Recognition of a YopX family protein by a minibinder

Target, a YopX family protein from Eubacteriales, or possibly one domain of it: MREILFKAKRKNWRDLPKEEWWVEGSYHHQTDYYGESCDKHYIIDGTETDMEGYGEHYEIDLETLCQYTGLKDKNGNRIWENDIISINTYDYMEPSEDFFGKVVYCEAWACWCIQQPDNEKPIPLCECEGSYQTDRFVEGSTFDNPELFEGE

Starting binder, 70 residues: GDIYTGWAILRSKDGRIFLASAEYDESTRIYTITVNDPEVRPDIYRAIVPIKIDGELRVRIFDAYVTPSN

Predicted complex (target, then binder):
């Protein structure tokens, strides 16, 4: 079964310690509160529960919402939408091609892609694989490390 | 020969990430990585180097011994 996860920075994260910025879990868009319209966005962390047995709800900065790709890098880190990654590929036990860029979802192909710098055309991640081995590494994210993708 | 410029990402053995500049000399096939960050100590780093060569992006990933320029 494919794991469905999201992460986002908490609303007003600039006022929080860095270790409390990101939360992971299920995404919930609340449009109603006791019969009145609202527009609230939450991450629900099912690994923590309040006194009533519900998962911990964190209001989020929606602009930072990222979906889990279902992939892990060589170090076991989850690879998320907008992560900046590098990829080494190997064909028949020898190095082949290298890739670098940010992870994006390509609507046209309905798949996760790597968007390389300098307006390169996105490449489906399945086309960035070696026949022998594929090593992916999370280097940062466009939210926390935009300079890595832009070279500034 | 032609000199191409870009940037590099340097990953230390303990996982720290640093931004650097890069040049590629096509005639010698030598990459020159320059970093100006006092927290970069002389050591072997994993370098990720995206450089545009003749309008096409070329990415190379290799281990490099790096010393900071002061």
């Amino acid at each position: 079964m494919r794991e469905i996860l999201f992460k986002a920075k908490r609303k007003n994260w600039r006022d929080l310690p860095k270790e409390e910025w990101w939360v992971e879990g299920s995404y919930h868009h609340q449009t109603d509160y006791y019969g009145e319209s609202c527009d609230k966005h939450y991450i629900i962390d099912g690994t923590e529960t309040d006194m009533e047995g519900y998962g911990e709800h964190y209001e989020i900065d929606l602009e930072t919402l990222c979906q889990y790709t279902g992939l892990k890098d060589k170090n076991g880190n989850r690879i998320w939408e907008n992560d900046i990654i590098s990829i080494n590929t190997y064909d028949y036990m020898e190095p082949s091609e290298d890739f670098f860029g940010k992870v994006v979802y390509c609507e046209a192909w309905a798949c996760w892609c790597i968007q390389q710098p300098d307006n390169e055309k996105p490449i489906p991640l399945c086309e960035c694989e070696g026949s022998y081995q594929t090593d992916r590494f999370v280097e940062g994210s466009t939210f926390d490390n935009p300079e890595l993708f832009e070279g500034e | 020969g032609d000199i191409y410029t870009g940037w590099a990402i340097l990953r230390s053995k303990d996982g720290r990430i640093f931004l650097a500049s890069a040049e590629y000399d096509e005639s010698t096939r030598i990459y020159t990585i320059t970093v100006n960050d006092p927290e970069v100590r002389p050591d072997i780093y994993r370098a990720i180097v995206p450089i545009k060569i003749d309008g096409e992006l070329r990415v190379r990933i290799f281990d490099a011994y790096v010393t900071p320029s002061n």

Below, residues numbered up to 70 are the binder's, and all higher numbers are the target's. The site comprises strand residues around Asn88, Phe100 and Glu139, the Gln116–Asp118 loop, and a helical stretch around Leu148. The binder meets it with four strands, and its Ile61 forms a backbone hydrogen bond with Asp98. Every structure and every gain, loss or tie described here is a computational estimate, not a measurement. Each variant is made from the best design so far, the incumbent, and compared with it.

1. Y45E and E56K change two strand residues with no steady target contact. Predicted binding is stronger, and the variant becomes the incumbent. Lys56 reaches Glu120, while neighboring Leu57 gains packing and a backbone hydrogen bond with Asp118. A positive charge plausibly suits this acidic region, though Y45E may also contribute.

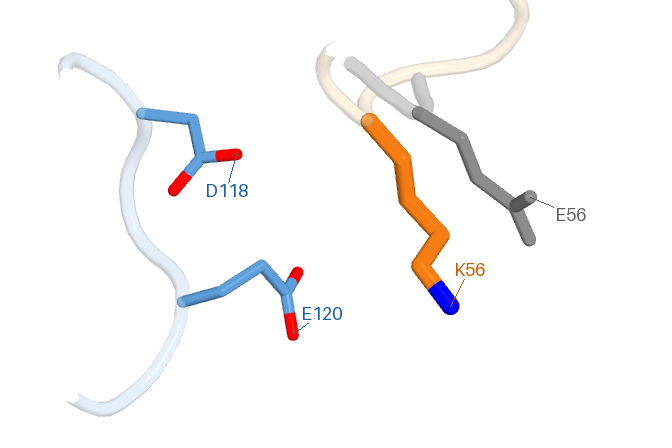
E56K near target Asp118 and Glu120, with the old side chain gray, the new one orange and target residues blue. Here and below, any dashes link polar atoms that lie close in one sampled model; the description keeps to bonds found in a majority of the models.

2. R11Y replaces an arginine that forms a salt bridge with Glu139 and a hydrogen bond to the Val138 backbone; N70H alters the free terminal residue. The modelled interaction gets weaker. Tyr11 only hydrogen-bonds to Glu139, and Ile48 loses Ser86, suggesting that the rigid ring fits awkwardly.

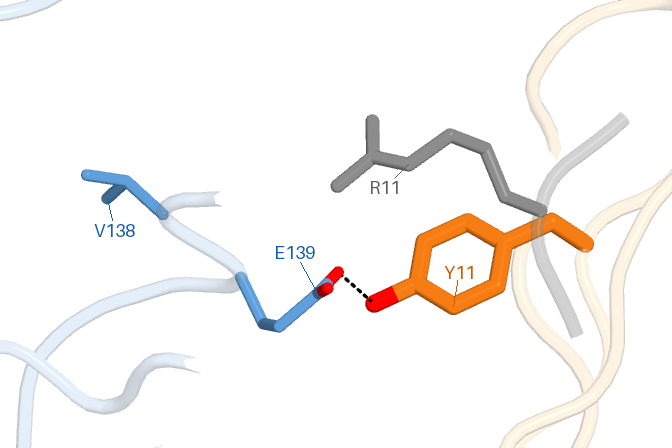
R11Y with target Val138 and Glu139.

3. I17T, I61L and P68V come together. Ile17 grazes Glu139 and Leu148, Ile61 lies against Asn88 and Asp98, and Pro68 has no partner. The variant is expected to be a weaker binder. Leu61 keeps the backbone hydrogen bond but loses packing against Asp98. Isoleucine's beta-branched shape may suit this strand better, although no edit is isolated.

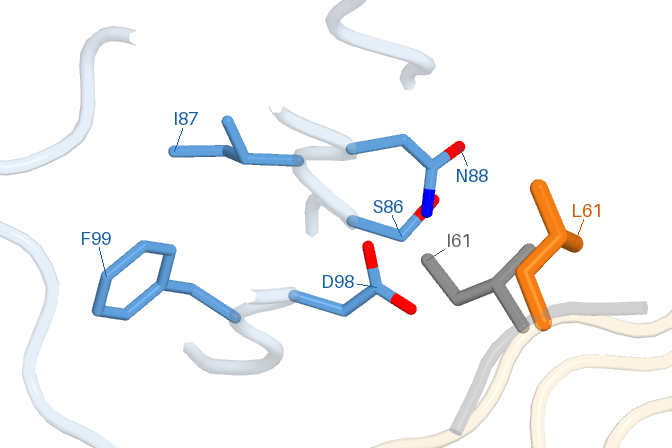
I61L beside target Asn88, Asp98 and their neighbors.

4. W7R and R11V both alter the first strand. Trp7 covers Phe100, Pro117 and Phe149–Gly151 and hydrogen-bonds to the Leu148 backbone; Arg11 holds Val138 and Glu139. The pair is expected to hurt. Here Arg7 touches only Gly151, Val11 hardly reaches Glu139, and Leu19 loses its contacts around the helix. These combined losses may explain the decline.

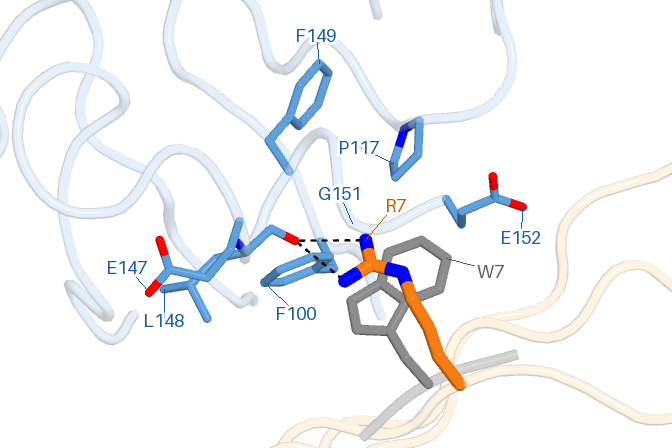
W7R among target Phe100, Pro117, Leu148 and Gly151.

5. L57A shortens a residue lying along Gln116–Asp118, and P68N changes a loop residue without contacts. Predicted binding is weaker. Ala57 only brushes the target loop, and the backbone hydrogen bond to Asp118 disappears. A methyl group is probably too small to hold this edge.

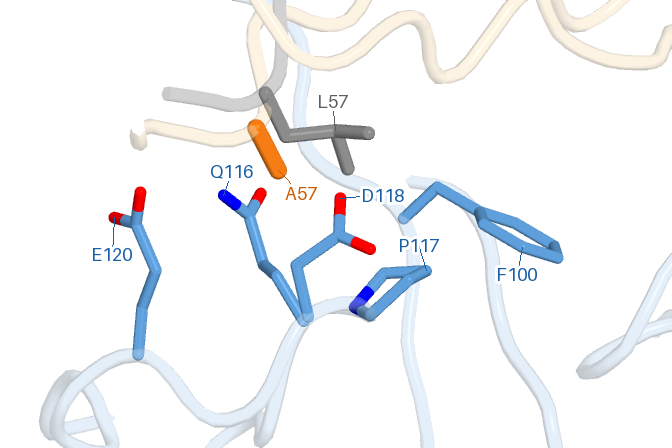
L57A against target Gln116, Pro117 and Asp118.

6. W7R again replaces the broadly packed tryptophan, now with P50L, at a proline resting on Phe100. The modelled interaction gets stronger, giving a new incumbent. Arg7 hydrogen-bonds to the backbones of Leu148 and Phe149, Leu50 keeps Phe100, and Ile61 adds Ser86 and Ile87. Arginine can satisfy exposed carbonyls at a helix end, and leucine suits a strand better than proline. Since W7R also appears in variant 4, its value seems to depend on the accompanying edit.

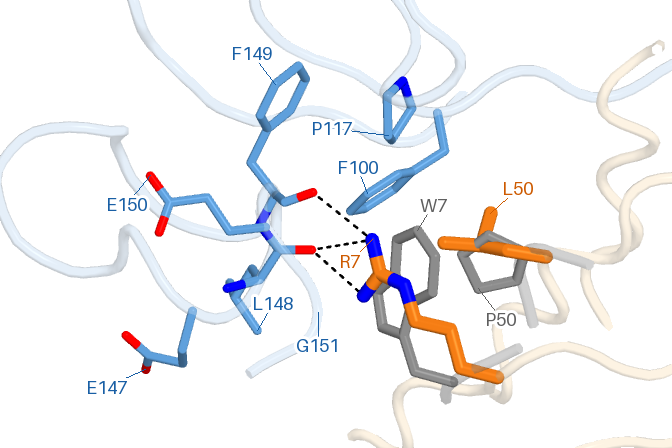
W7R and P50L with target Phe100, Pro117, Leu148 and Phe149.

7. I48V removes a carbon from a residue touching Ser86, Phe100 and Glu139; V59L adds one to a residue lying on Asp98–Phe100. The variant is expected to be a much weaker binder. Val48 retains only Phe100. Leu59 keeps its partners, but Leu57 loses Gln116 and Ile61 loses Ser86. This central patch apparently needs particular shapes as well as hydrophobicity.

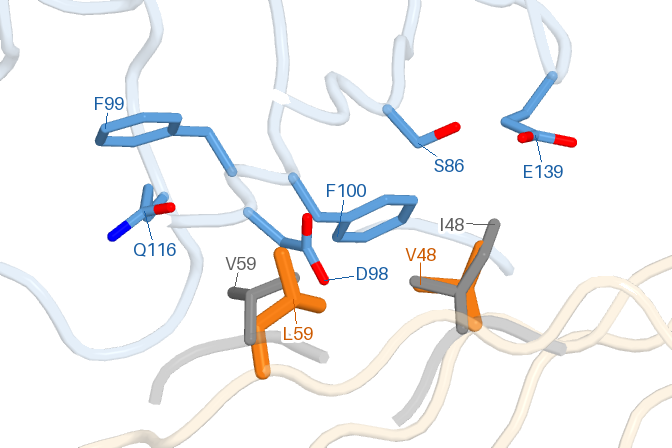
V59L and I48V around target Ser86, Asp98, Phe100 and Glu139.

8. I17S replaces a residue touching Leu148, while I51V and D63M change residues without steady contacts. The edits are expected to help, and all three pass into the incumbent. Ser17 barely reaches Leu148, but Met63 settles against Phe137 and Leu50 gains Pro117. A flexible nonpolar chain on an aromatic ring is a plausible source of the gain, though the three edits are not separated.

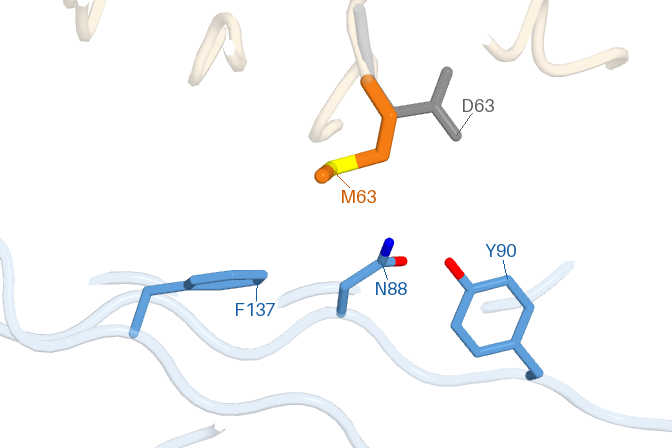
D63M near target Asn88, Tyr90 and Phe137.

9. I48H and V59Y put rings in place of the isoleucine on Ser86, Phe100 and Glu139 and the valine on Asp98–Phe100. By the model, this variant is far less likely to bind. It cannot be placed reliably, so its contacts are unknown. Two bulky, partly polar groups may crowd the center of the interface.

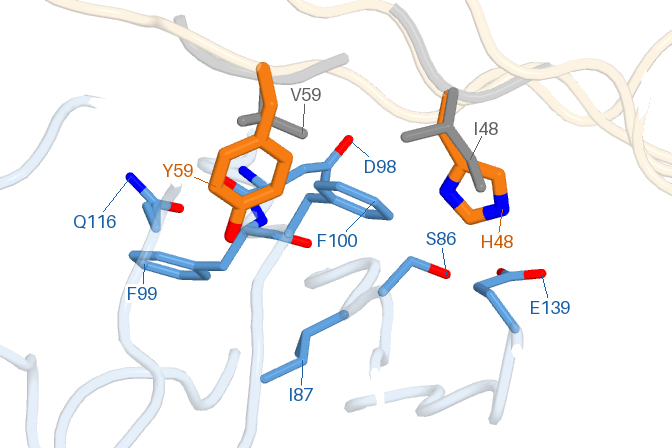
V59Y and I48H, with the variant laid onto the earlier design's pose, near target Ser86, Asp98, Phe100 and Glu139.

10. R46K changes an arginine that rests on Phe137 and pairs with Glu139, while V59Y again replaces the valine on Asp98–Phe100. Predicted binding is much weaker. Lys46 preserves both interactions, whereas Tyr59 abandons Asp98 and Phe99 for Gln116 and Pro117, and Leu57 loses Gln116. The oversized tyrosine is the likelier cause.

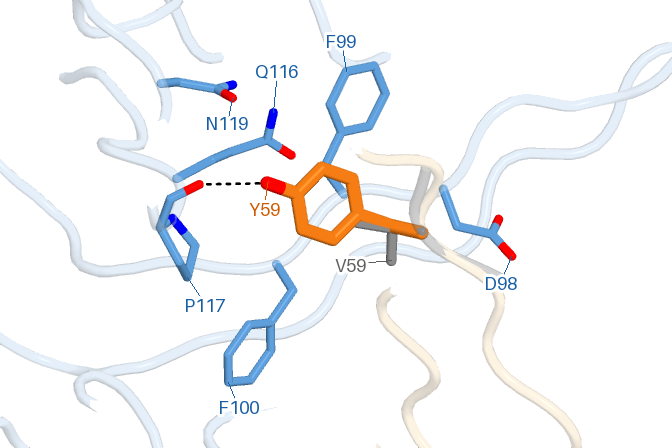
V59Y between target Asp98–Phe100 and Gln116–Pro117.

11. R7V, V59Y and R60N replace the arginine bonded to the helix end, the valine on Asp98–Phe100, and an arginine skimming Ser96 and Asp98. The modelled interaction gets far weaker. The binder adopts a different pose, with Val7 scarcely touching Leu148 and Asn60 free. Tyr59 contacts Phe100 and Gln116–Asp118 and hydrogen-bonds to Gln116, but this seemingly cannot make up for the lost fit.

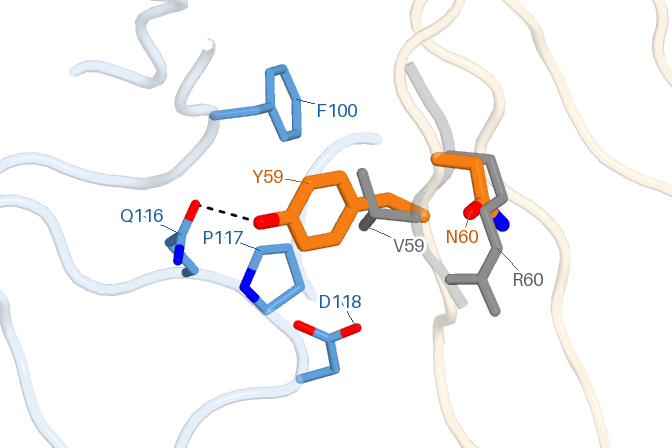
V59Y and R60N, with the old binder laid onto the new pose, near target Phe100 and Gln116–Asp118.

12. R7L and R11Y remove two arginines, one bonded to the Leu148 and Phe149 backbones, the other paired with Glu139. The pair is expected to hurt badly. Leu7 touches Gly151 and Glu152, but its side chain cannot donate hydrogen bonds. Tyr11 hydrogen-bonds to Glu139, and, as in variant 2, Ile48 loses Ser86. Both edits may contribute.

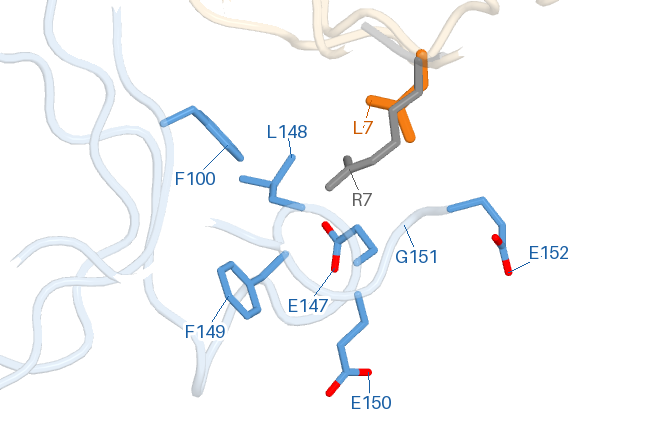
R7L beside target Leu148, Phe149, Gly151 and Glu152.

13. V59A and I61A trim the residues covering Asp98–Phe100 and Ser86–Asn88. Predicted binding falls steeply. Ala59 loses Asp98, and Ala61 barely meets Asn88, with its backbone hydrogen bond to Asp98 gone. The branched side chains probably both fill the interface and hold the strand in position for that bond.

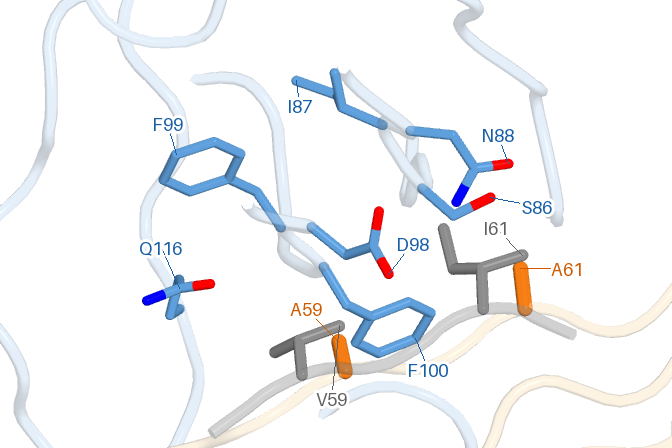
I61A and V59A facing target Ser86–Asn88 and Asp98–Phe100.

14. R46G removes the side chain on Phe137 and Glu139, and L57M replaces the leucine on Gln116 and Asp118. The variant is less likely to bind, by the model. Gly46 makes no steady contact, and Met57 keeps only Asp118. The missing salt bridge, glycine's flexibility in a strand and reduced loop packing could each play a part.

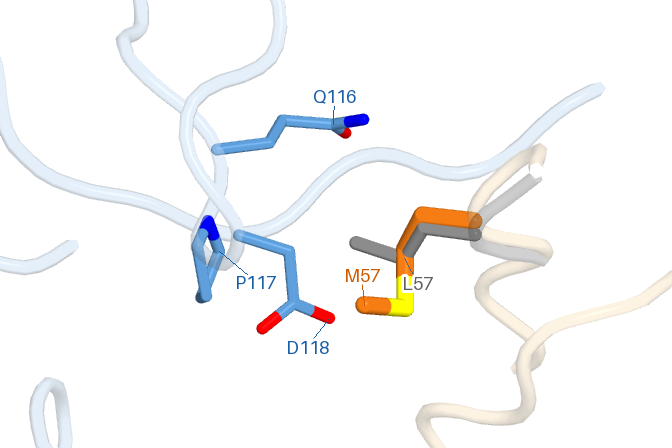
L57M along target Gln116, Pro117 and Asp118.

15. I9M, I48L and R60E alter an isoleucine bridging Phe100 and Leu148, another on Ser86, Phe100 and Glu139, and the arginine near Asp98. A much weaker binder is expected. Met9 loses Phe100, Leu48 loses Glu139, and Glu60 brings a negative charge close to Asp98. Looser packing and charge repulsion probably add together.

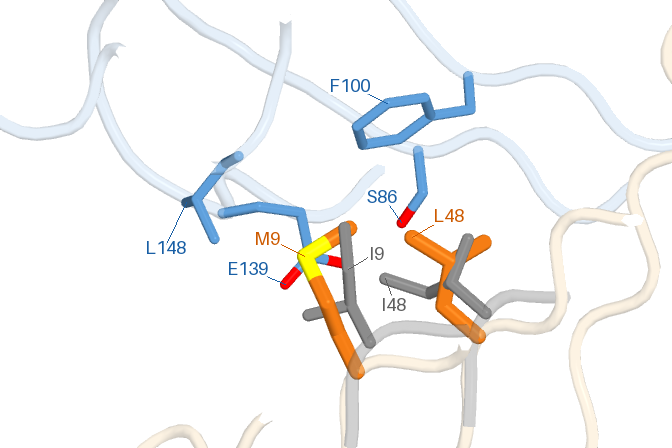
I48L and I9M with target Ser86, Phe100, Glu139 and Leu148.

16. R11V replaces the arginine paired with Glu139, while S12L and Y65D change residues without steady contacts. Predicted binding is about the same, and the incumbent stays. Val11 hardly touches Glu139, and Leu19 gains Glu147 and Glu152. Either these contacts compensate or the salt bridge contributes little.

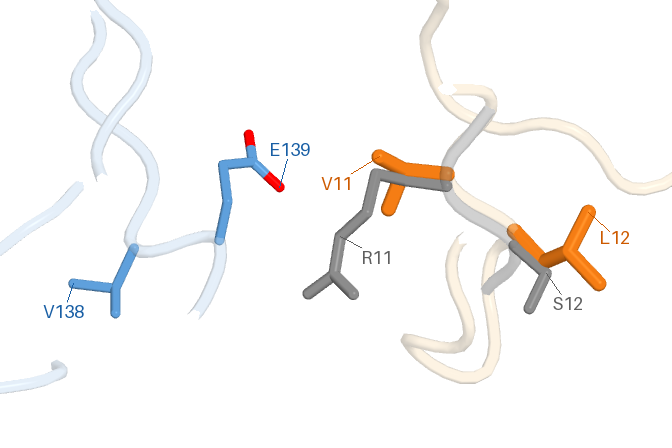
R11V and S12L near target Val138 and Glu139.

17. R11V removes the same salt bridge, this time alongside E23R, at a position with no target partner. The modelled interaction is essentially unchanged, so the incumbent remains. Val11 again only grazes Glu139, and Arg23 touches nothing on the target. The bridge appears dispensable in this background, perhaps because Arg46 also pairs with Glu139 in the incumbent.

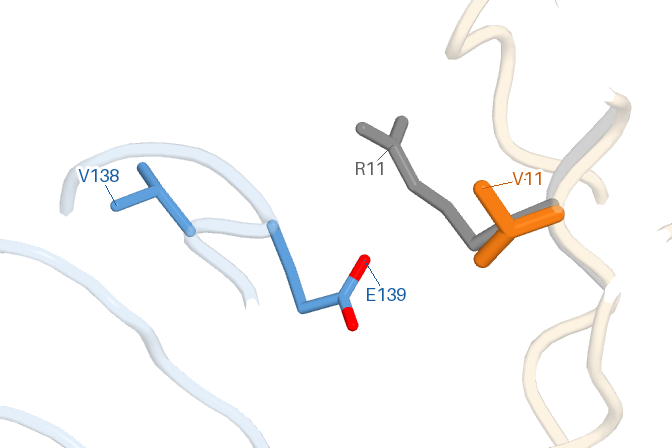
R11V opposite target Val138 and Glu139.

The best design overall is variant 8, which carries W7R, I17S, Y45E, P50L, I51V, E56K and D63M. It is expected to be a far stronger binder than the start, and its interface is predicted with confidence.

Final sequence: GDIYTGRAILRSKDGRSFLASAEYDESTRIYTITVNDPEVRPDIERAIVLVKIDGKLRVRIFMAYVTPSN

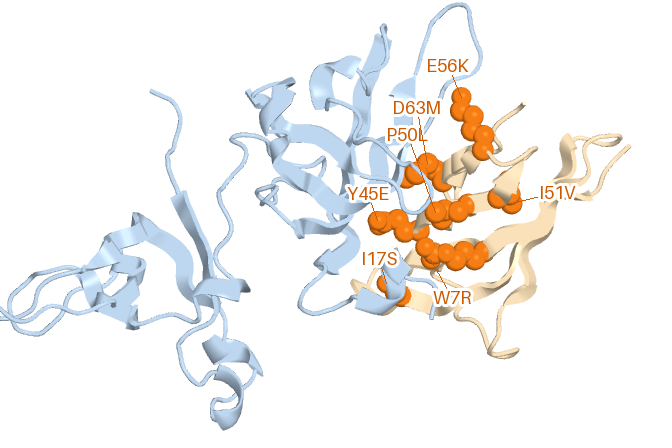
The final complex, with the target pale blue, the binder pale orange and side chains that differ from the start as orange spheres.

The predictions favor a closely fitted aliphatic center around the target's Phe100, made of the binder's Ile9, Ile48, Leu50 and Val59, with Ile61 covering Ser86–Asn88 and bonding to Asp98 through its backbone. At the rim, they favor Arg7 donating hydrogen bonds to the helix end, Leu57 along the Gln116 loop, Met63 on Phe137, and a positive charge at 46 for Glu139 and probably at 56 near Glu120. Position 11 tolerates valine, and position 17 serine. The predictions disfavor tyrosine at 11 or 59, alanine at 57, 59 or 61, valine or leucine at 7, glycine at 46, an acid at 60 beside Asp98, and even conservative swaps in the center. Because the edits come in groups, these preferences are inferences, best supported where they recur, as with Val59.